Scientist: The target is PTS sugar transporter subunit IIB from an unclassified Paenibacillus.

Target sequence: MNVSVVCSLGLGTSFLLRLQTEQIFKDHGIPAIIQHIDLMTARSTVSDLYITTINHEFDPLGNKGTVVLIENVLDIDELKGKIDHFLKENNYV

Starting antibody Fv: VH: EVQLVESGGVVVQPGGSLRLSCAASGFTIKKYVLSWVRQAPGKGLEWVSLIYPGGLTTYYADSVKGRFTISRDNSKNSLYLQMSSLRAEDTALYYCASSKNEIIIRNNYGMDVWGKGTTVTVSS VL: DIQMTQSPSSLSASVGDRVTITCQASQVISKYLNWYQQKPGKAPKLLIYDAKKLQTGVPSRFSGSGSGTDFTFTISSLQPEDIATYYCQQGYDNPLTFGPGTKVDIK

Backbone model:
Amino acid sequence: MNVSVVCSLGLGTSFLLRLQTEQIFKDHGIPAIIQHIDLMTARSTVSDLYITTINHEFDPLGNKGTVVLIENVLDIDELKGKIDHFLKENNYV
Amino acid sequence: EVQLVESGGVVVQPGGSLRLSCAASGFTIKKYVLSWVRQAPGKGLEWVSLIYPGGLTTYYADSVKGRFTISRDNSKNSLYLQMSSLRAEDTALYYCASSKNEIIIRNNYGMDVWGKGTTVTVSS
Amino acid sequence: DIQMTQSPSSLSASVGDRVTITCQASQVISKYLNWYQQKPGKAPKLLIYDAKKLQTGVPSRFSGSGSGTDFTFTISSLQPEDIATYYCQQGYDNPLTFGPGTKVDIK
């Protein structure tokens, strides 16, 4: 599975989101390639899942991946809940 | 109680302008894709426009593109439709609607919460 | 743009009858089809999303099936409160589009 963590900011919030996302997929035992990319790159990158914030929303156009918006990057329960919902809706769990 | 309430529908002349409003209560709109859907008298549903949670991404039906502008103000928990160059075929009941869930899935634009609509009549 | 068609345009059936409505997309839309019920004078209500998933609080007599371009909506046992117009809607690509609707009535 390919996962893109999208952020226009420096290493802080996007790095945290990436690390937390890696741990969540590891805890599920689901192999994933998780990368941290900017918004412009994300629009042209094929991924199954895009994790971004409300300030960096986008349409993946023809790439057809799921876009998850995170309101509070410090809320691990929000991130975990939204990833768990994605996994269930797409039959990974 | 979760509600969407539209307002601003009136009788207006062809070529005129009008701004519709939609106020949400019982939930916060900032997480959701919002849409306008219209229904001409005795006709089916026609999707008009949608706007993403941050207000940065918008889409329009071809029939209204260039004439209508969707916007949102998350601090006021409200959605807007600025209508201009109005035509007789724009006469309809205009609904606002909110997406099924918080996740923007390009392929899952189900509309779960609907208002009761506001009537726009374009007549000379 | 993705054109949606529905059949039939209207039908009448007796209480307890099985009712079937079909919806067809002009191109492949995968599972991304929604079904709405609209009663006279009311706003539409989402019944089915992702072709077959039942919205919370919707009675189990309603069901959906299909994928790709051909979709079916079924009421297993028609009830008097099911008098309405039913719309399919593709959520696959912008601009979003509705089918023309199917009016369901009781004989």

Colleague: All the structures and binding outcomes here are computed rather than measured.

Scientist: Numbering sequentially along each chain, does heavy-chain Y52I/G54R help or hurt?

Colleague: It is predicted to hurt. These CDR-H2 replacements remove an aromatic ring and put a long cation in place of glycine. Neither the start nor the mutant has a reliable pose, so contacts offer no explanation.

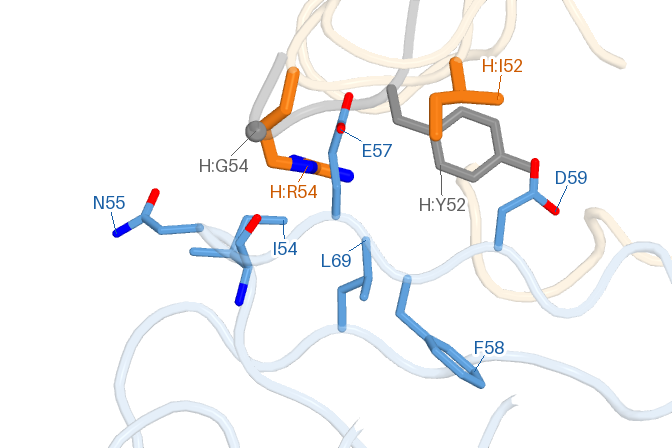
Heavy-chain Y52I/G54R with target Glu57, Phe58 and Asp59, showing old side chains in gray, new ones in orange and target residues in blue. Only one of the repeated predictions is pictured each time, with dashes for its possible hydrogen bonds; the text goes by what most predictions agree on, which may be fewer bonds.

Scientist: Estimate whether light-chain D50H improves, impairs or maintains binding.

Colleague: It likely maintains it, roughly. Trading this CDR-L2 acid for histidine leaves the pose uncertain, and the start remains the incumbent.

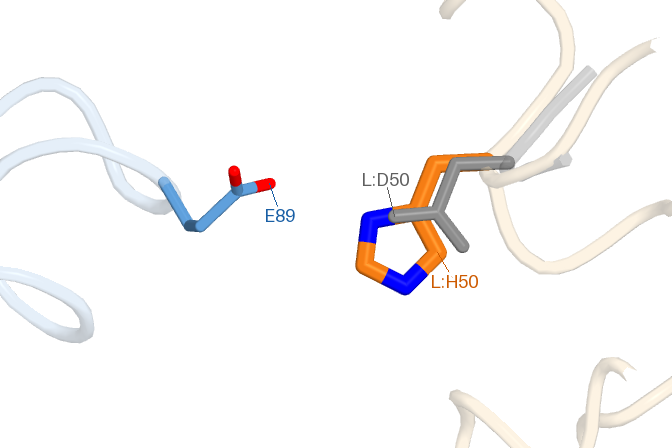
Light-chain D50H with target Glu89.

Scientist: With heavy-chain Y52E/N101V, does the binder become less sticky?

Colleague: Yes, less sticky by prediction. An acid replaces the CDR-H2 ring and valine replaces a polar CDR-H3 residue, but there is still no trustworthy pose to interpret.

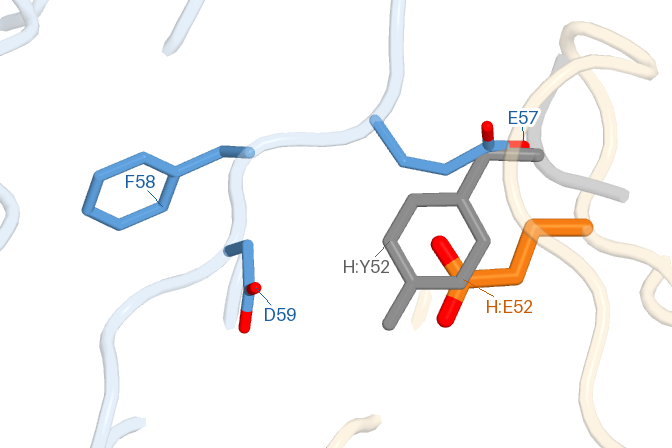
Heavy-chain Y52E with target Glu57, Phe58 and Asp59.

Scientist: I need a binder at least as good as the incumbent. Does heavy-chain Y52N/G54S/T57N clear that bar?

Colleague: No, it is predicted to fall short. These small polar CDR-H2 residues leave the pose unresolved. Every losing mutant so far gives up heavy-chain Tyr52, though always alongside other replacements.

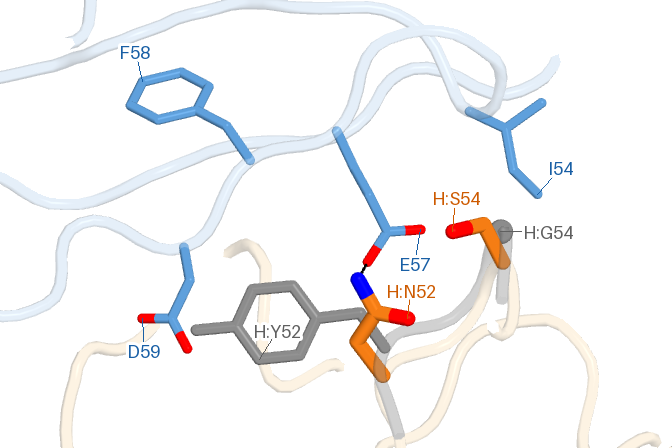
Heavy-chain Y52N/G54S with target Ile54, Glu57, Phe58 and Asp59.

Scientist: Does the antibody bind better with heavy-chain T57I/I104Y?

Colleague: Yes, predicted binding is better, and a credible pose emerges. Ile57 in CDR-H2 rests against the target's loop residues Glu57 and Phe58. Tyr104 in CDR-H3 contacts target Thr66, His85 and Phe86, and hydrogen-bonds to the helical backbone of the latter two. The larger side chains may anchor the antibody at separate patches, though their contributions can't be separated. This becomes the incumbent.

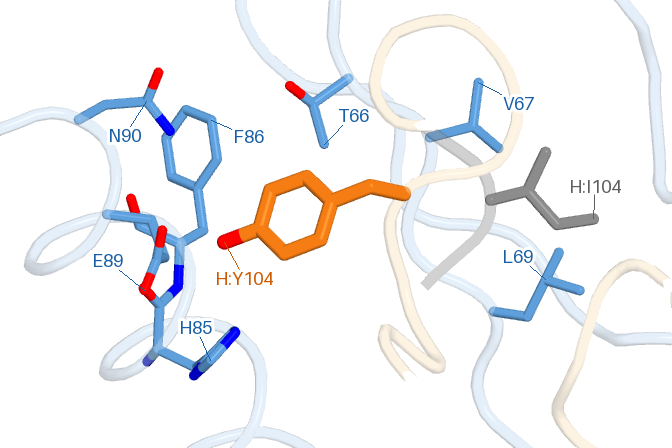
Heavy-chain I104Y with target Thr66, His85 and Phe86.

Scientist: Should I expect heavy-chain Y52V/G55R to boost binding?

Colleague: No, expect a steep decline. In the incumbent, heavy-chain Tyr52 lies against target Glu57, and the backbone of heavy-chain Gly55 hydrogen-bonds to that same residue. The mutant has no dependable pose. Losing the ring, crowding the glycine's position, or both could be responsible.

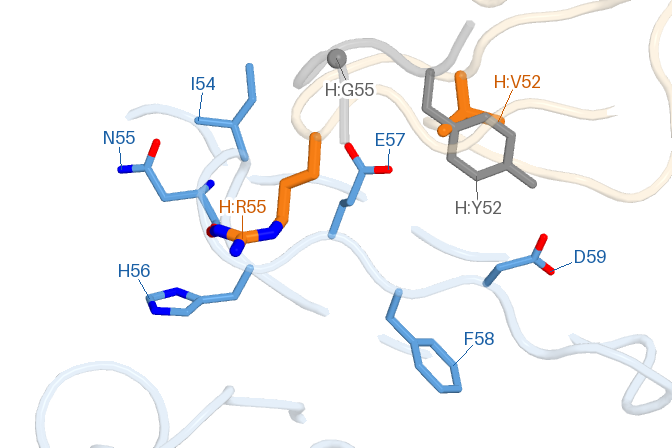
Heavy-chain Y52V/G55R with target Glu57, Phe58 and Asp59.

Scientist: Does heavy-chain Y52W help or hurt?

Colleague: It helps, according to the prediction. Tyrosine reaches only target Glu57, whereas tryptophan also covers Phe58, Asp59 and the strand residue Val67. This replacement stands alone, so it earns the credit, probably because the broader ring buries more surface. Trp52 is carried forward.

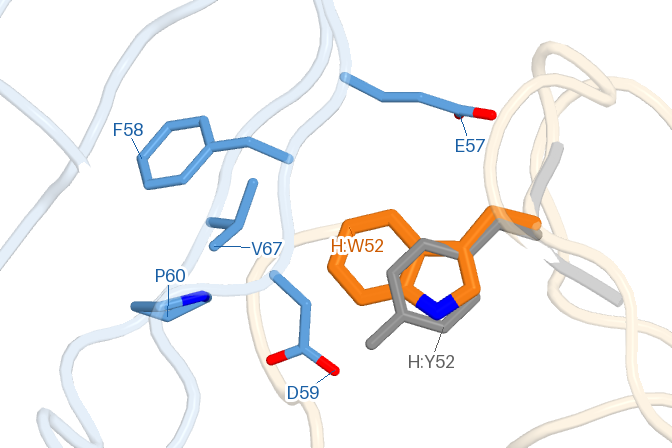
Heavy-chain Y52W with target Glu57, Phe58, Asp59 and Val67.

Scientist: Estimate the effect on binding of heavy-chain G54K/N107F with light-chain Y92D.

Colleague: It likely impairs it severely, and the pose becomes unreliable. Beforehand, heavy-chain Gly54 makes a backbone hydrogen bond to target Glu57, while heavy-chain Asn107 only grazes target Thr66. Light-chain Tyr92, in CDR-L3, lies against target Lys64 and bonds to it through its backbone. An acid might seem a good partner for that lysine, but it sacrifices the ring. No single replacement can be blamed.

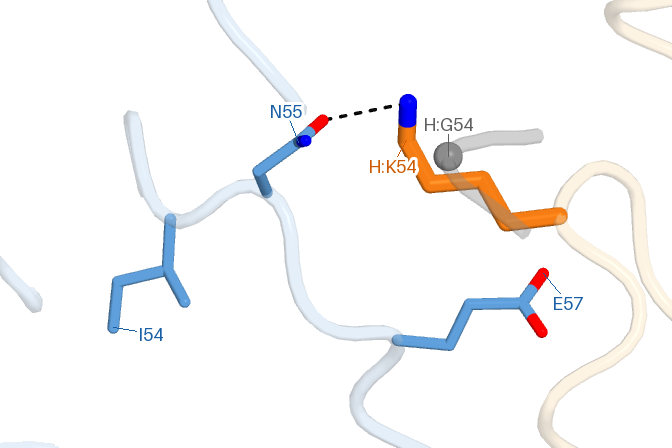
Heavy-chain G54K with target Ile54, Asn55 and Glu57.

Scientist: Does heavy-chain K31D/N107R make the binder less sticky?

Colleague: No, it is predicted to become stickier. In CDR-H1, Lys31 has no lasting contact, but Asp31 forms a salt bridge with Lys82 on the target's helix. In CDR-H3, Arg107 reaches much farther than asparagine. It pairs with target Asp59, lies along Pro60 and Lys64, and hydrogen-bonds to the Asn63 backbone. Together these gains seem to outweigh placing its positive charge near Lys64. Both replacements stay.

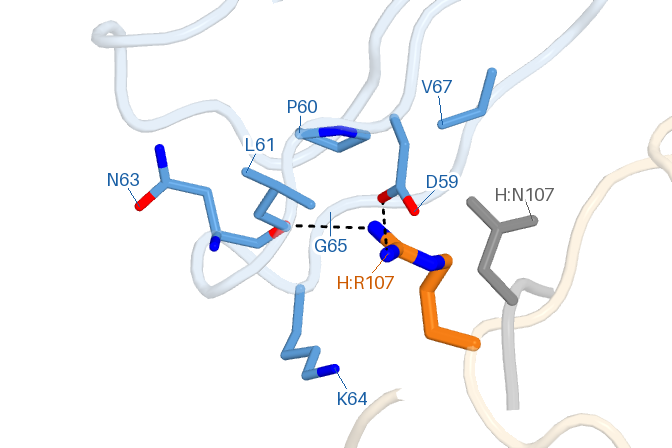
Heavy-chain N107R with target Asp59, Pro60, Asn63 and Lys64.

Scientist: Does heavy-chain Y59R at least match the incumbent?

Colleague: No, its predicted binding falls short. Tyr59 in CDR-H2 hydrogen-bonds to target Asp59. Arginine turns that into a salt bridge, but heavy-chain Arg107 loses its contact with target Pro60. Perhaps the two arginines compete around the same acid, so an attractive local charge pair gives no net gain.

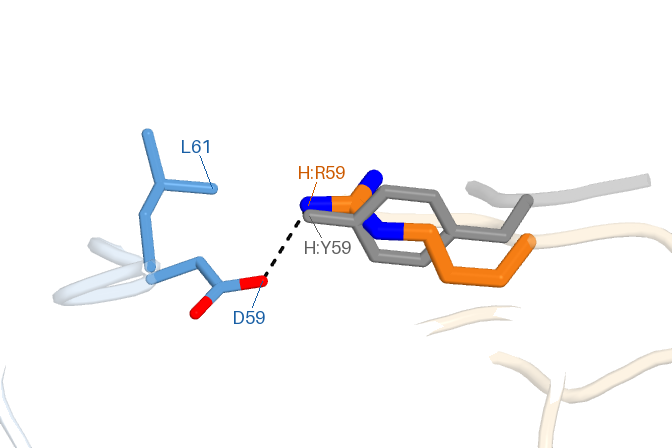
Heavy-chain Y59R with target Asp59 and Leu61.

Scientist: Is binding better with heavy-chain S99P/N101D plus light-chain S30N?

Colleague: Yes, far better in the prediction, and this becomes the incumbent. None of these CDR-H3 and CDR-L1 positions touches the target consistently, before or after. Elsewhere, heavy-chain Ile105 loses contact with target Val67, and heavy-chain Lys30 approaches the like-charged target Lys82. The contacts don't explain the gain. Proline might stiffen the base of CDR-H3, but that is conjecture.

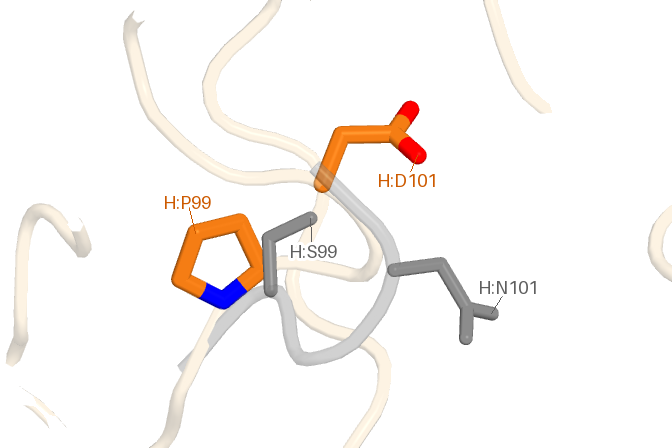
Heavy-chain S99P/N101D, with the old binder laid onto the new pose and no target residue close enough to draw.

Scientist: Should I expect a boost from heavy-chain W52T with light-chain Y92F?

Colleague: No, expect a large decline. Threonine hydrogen-bonds to target Glu57 but gives up the tryptophan's broad coverage. Light-chain Phe92 keeps neither the packing nor the backbone bond that tyrosine makes with target Lys64. Heavy-chain Ile57 also loses its bond to target Glu57, and heavy-chain Arg107 leaves target Pro60. A small polar contact seems poor compensation, though either replacement could drive the loss.

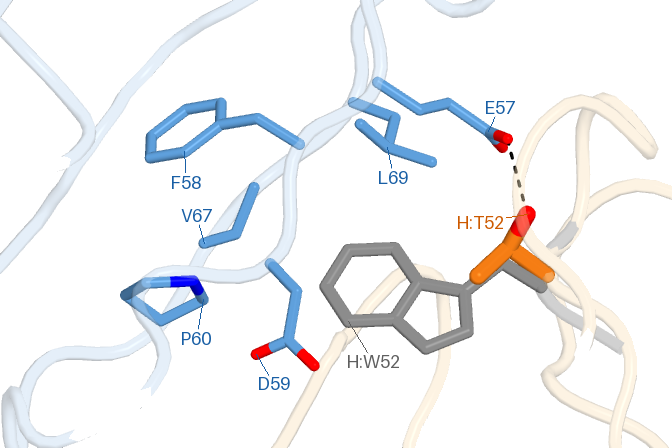
Heavy-chain W52T with target Glu57, Phe58, Asp59 and Val67.

Scientist: Does heavy-chain G54T/Y104R help or hurt?

Colleague: It is predicted to hurt badly. Thr54 keeps the glycine's backbone bond to target Glu57, adds another hydrogen bond there and packs against that residue and target Ile54. However, heavy-chain Gly55 loses its bond to Glu57, and heavy-chain Leu56 leaves target Asn55. Tyr104 by now sits against target Val68, Lys82 and His85, and arginine exchanges all that for a positive charge beside Lys82. Heavy-chain Asp101 also nears the acidic target Glu89. Lost packing and repulsion plausibly outweigh the threonine's additions.

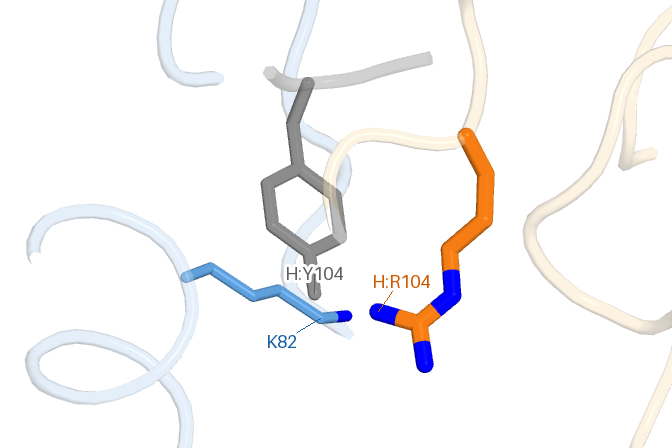
Heavy-chain Y104R with target Lys82, the old binder laid onto the new pose.

Scientist: Estimate whether heavy-chain I29F/L34M/L56S/E102P improves, impairs or maintains binding.

Colleague: It likely improves it, and all four are carried forward. Ser56 trades the leucine's packing on target Asn55 and Glu57 for an added hydrogen bond to Glu57, keeping the backbone bond. Positions 29 and 34 in CDR-H1 have no stable contact either way, and Pro102 drops the glutamate's faint touch on target His85. Meanwhile, heavy-chain Tyr104 gains a hydrogen bond to His85, heavy-chain Ile105 gains a backbone bond to target Thr66, and heavy-chain Lys30 moves away from target Lys82. The loops may be better seated, but the credit belongs to the group.

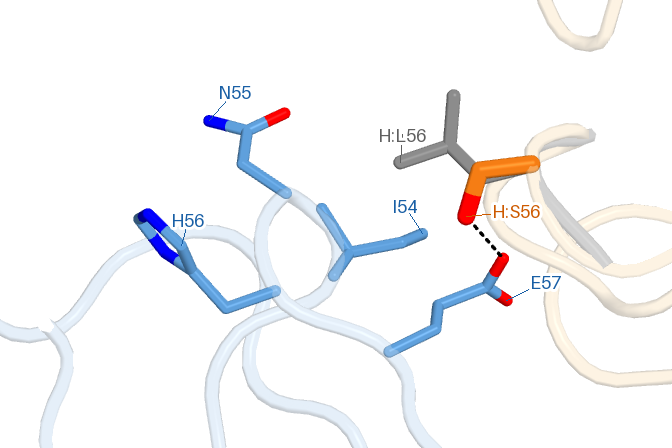
Heavy-chain L56S with target Asn55 and Glu57.

Scientist: With heavy-chain K30Y/P53F/I57S/R107L, is the binder less sticky?

Colleague: Yes, much less sticky by prediction, with no convincing pose. In the incumbent, Lys30 forms a salt bridge with target Glu71, Pro53 rests on target Leu69, and Ile57 covers target Glu57 through Asp59. Arg107 hydrogen-bonds to the backbone of target Asn63 and Gly65, which leucine's side chain cannot do. With so many contacts at stake, the cause can't be narrowed down.

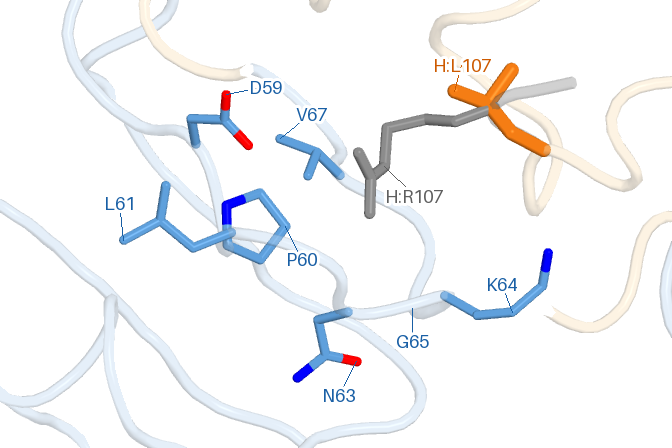
Heavy-chain R107L with target Pro60, Asn63, Lys64 and Gly65.

Scientist: I need to equal or beat the incumbent. Does heavy-chain D31L/Y59D/I105L manage that?

Colleague: No, it is predicted to fall far short. Leu31 only brushes target Glu71 and Lys82, losing the salt bridge. Aspartate at heavy-chain 59 loses the hydrogen bond to target Asp59, a poor partner for another acid. Ile105 lies against target His85 and Glu89, with backbone bonds to Thr66 and Asn90, whereas leucine contacts target Leu69 instead. Heavy-chain Tyr104 and Ile57 lose hydrogen bonds too, suggesting that the combination shifts the interface.

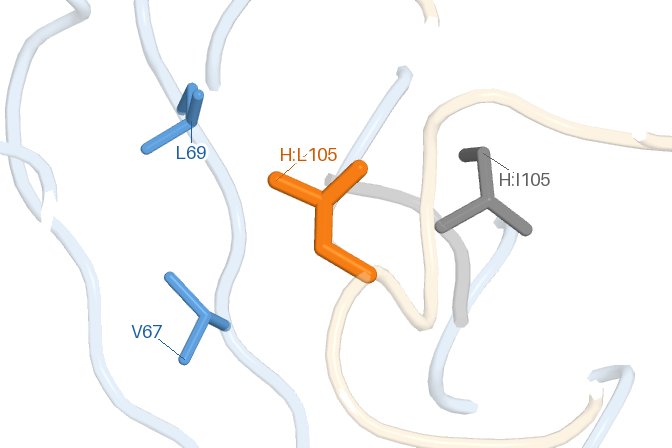
Heavy-chain I105L with target Val67 and Leu69, the old binder laid onto the new pose.

Scientist: Does the antibody bind better with heavy-chain R107G?

Colleague: No, predicted binding is far worse. Glycine loses the packing on target Pro60 and Lys64 and the bonds to the Asn63 and Gly65 backbone. Heavy-chain Tyr104 and Ile105 lose their existing hydrogen bonds as well. New links, from heavy-chain Lys100 to target Glu89 and from the Tyr104 backbone to target Val67, don't compensate. This lone replacement suggests that arginine both grips the target loop and holds CDR-H3 in place.

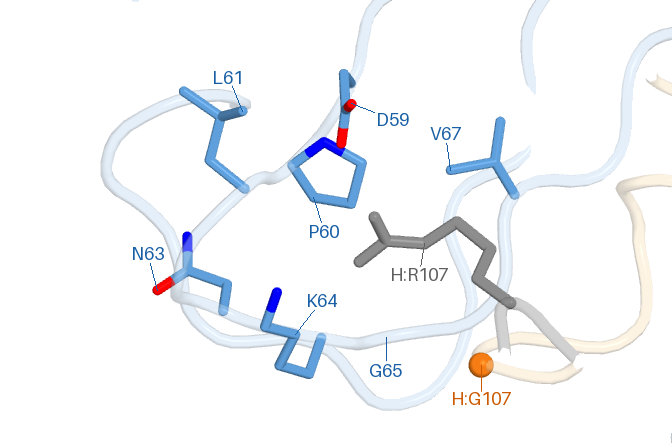
Heavy-chain R107G with target Pro60, Asn63, Lys64 and Gly65.

Scientist: Should I expect heavy-chain W52V to boost binding?

Colleague: No, expect a sharp drop. Tryptophan spans target Glu57, Phe58, Asp59 and Val67, and with valine no reliable pose remains. Valine is hydrophobic too, so the ring's size and flat shape probably matter.

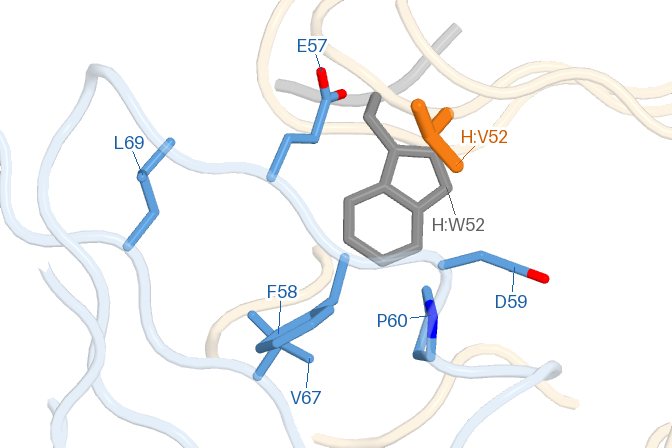
Heavy-chain W52V with target Glu57, Phe58, Asp59 and Val67.

Scientist: Which design is best overall?

Colleague: The one carrying heavy-chain I29F/K31D/L34M/Y52W/L56S/T57I/S99P/N101D/E102P/I104Y/N107R and light-chain S30N. It is predicted to bind far better than the start, with a confidently modelled interface.

Final sequence: VH: EVQLVESGGVVVQPGGSLRLSCAASGFTFKDYVMSWVRQAPGKGLEWVSLIWPGGSITYYADSVKGRFTISRDNSKNSLYLQMSSLRAEDTALYYCASPKDPIYIRRNYGMDVWGKGTTVTVSS VL: DIQMTQSPSSLSASVGDRVTITCQASQVINKYLNWYQQKPGKAPKLLIYDAKKLQTGVPSRFSGSGSGTDFTFTISSLQPEDIATYYCQQGYDNPLTFGPGTKVDIK

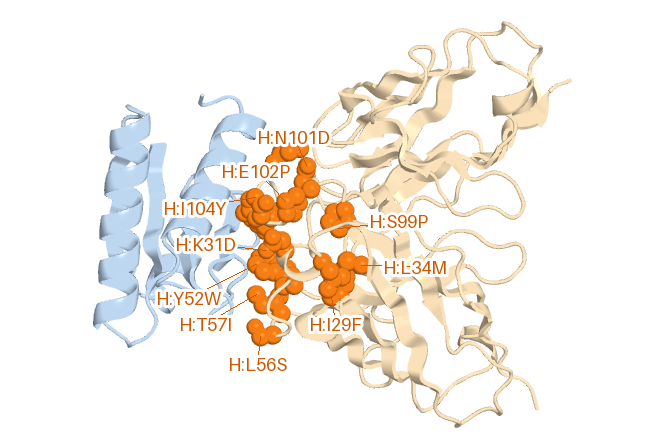
The final complex, with the target in pale blue, the binder in pale orange and side chains that differ from the start as orange spheres.

Scientist: What does this target want from a binder?

Colleague: The predictions most clearly favor a large aromatic at heavy-chain 52, over the target's Glu57 to Asp59 loop and Val67, and arginine at heavy-chain 107, long enough to pack and bond along target Pro60 to Gly65. Neutral tyrosine at heavy-chain 59 suits target Asp59 better than arginine does.

Other preferences rest on combined replacements. On the heavy chain, they favor glycines at 54 and 55 and serine at 56 bonding to target Glu57, with isoleucine at 57 packing alongside. Tyr104 and Ile105 cover the target helix around His85, while Asp31 and Lys30 complement target Lys82 and Glu71. On the light chain, Tyr32 and Tyr92 rest against target Lys64. The CDR-H3 prolines come with predicted gains despite making no lasting contact.

The predictions argue against shrinking heavy-chain 52 or 107, placing a positive charge beside target Lys82, and adding a salt bridge or hydrogen bond at the cost of existing packing.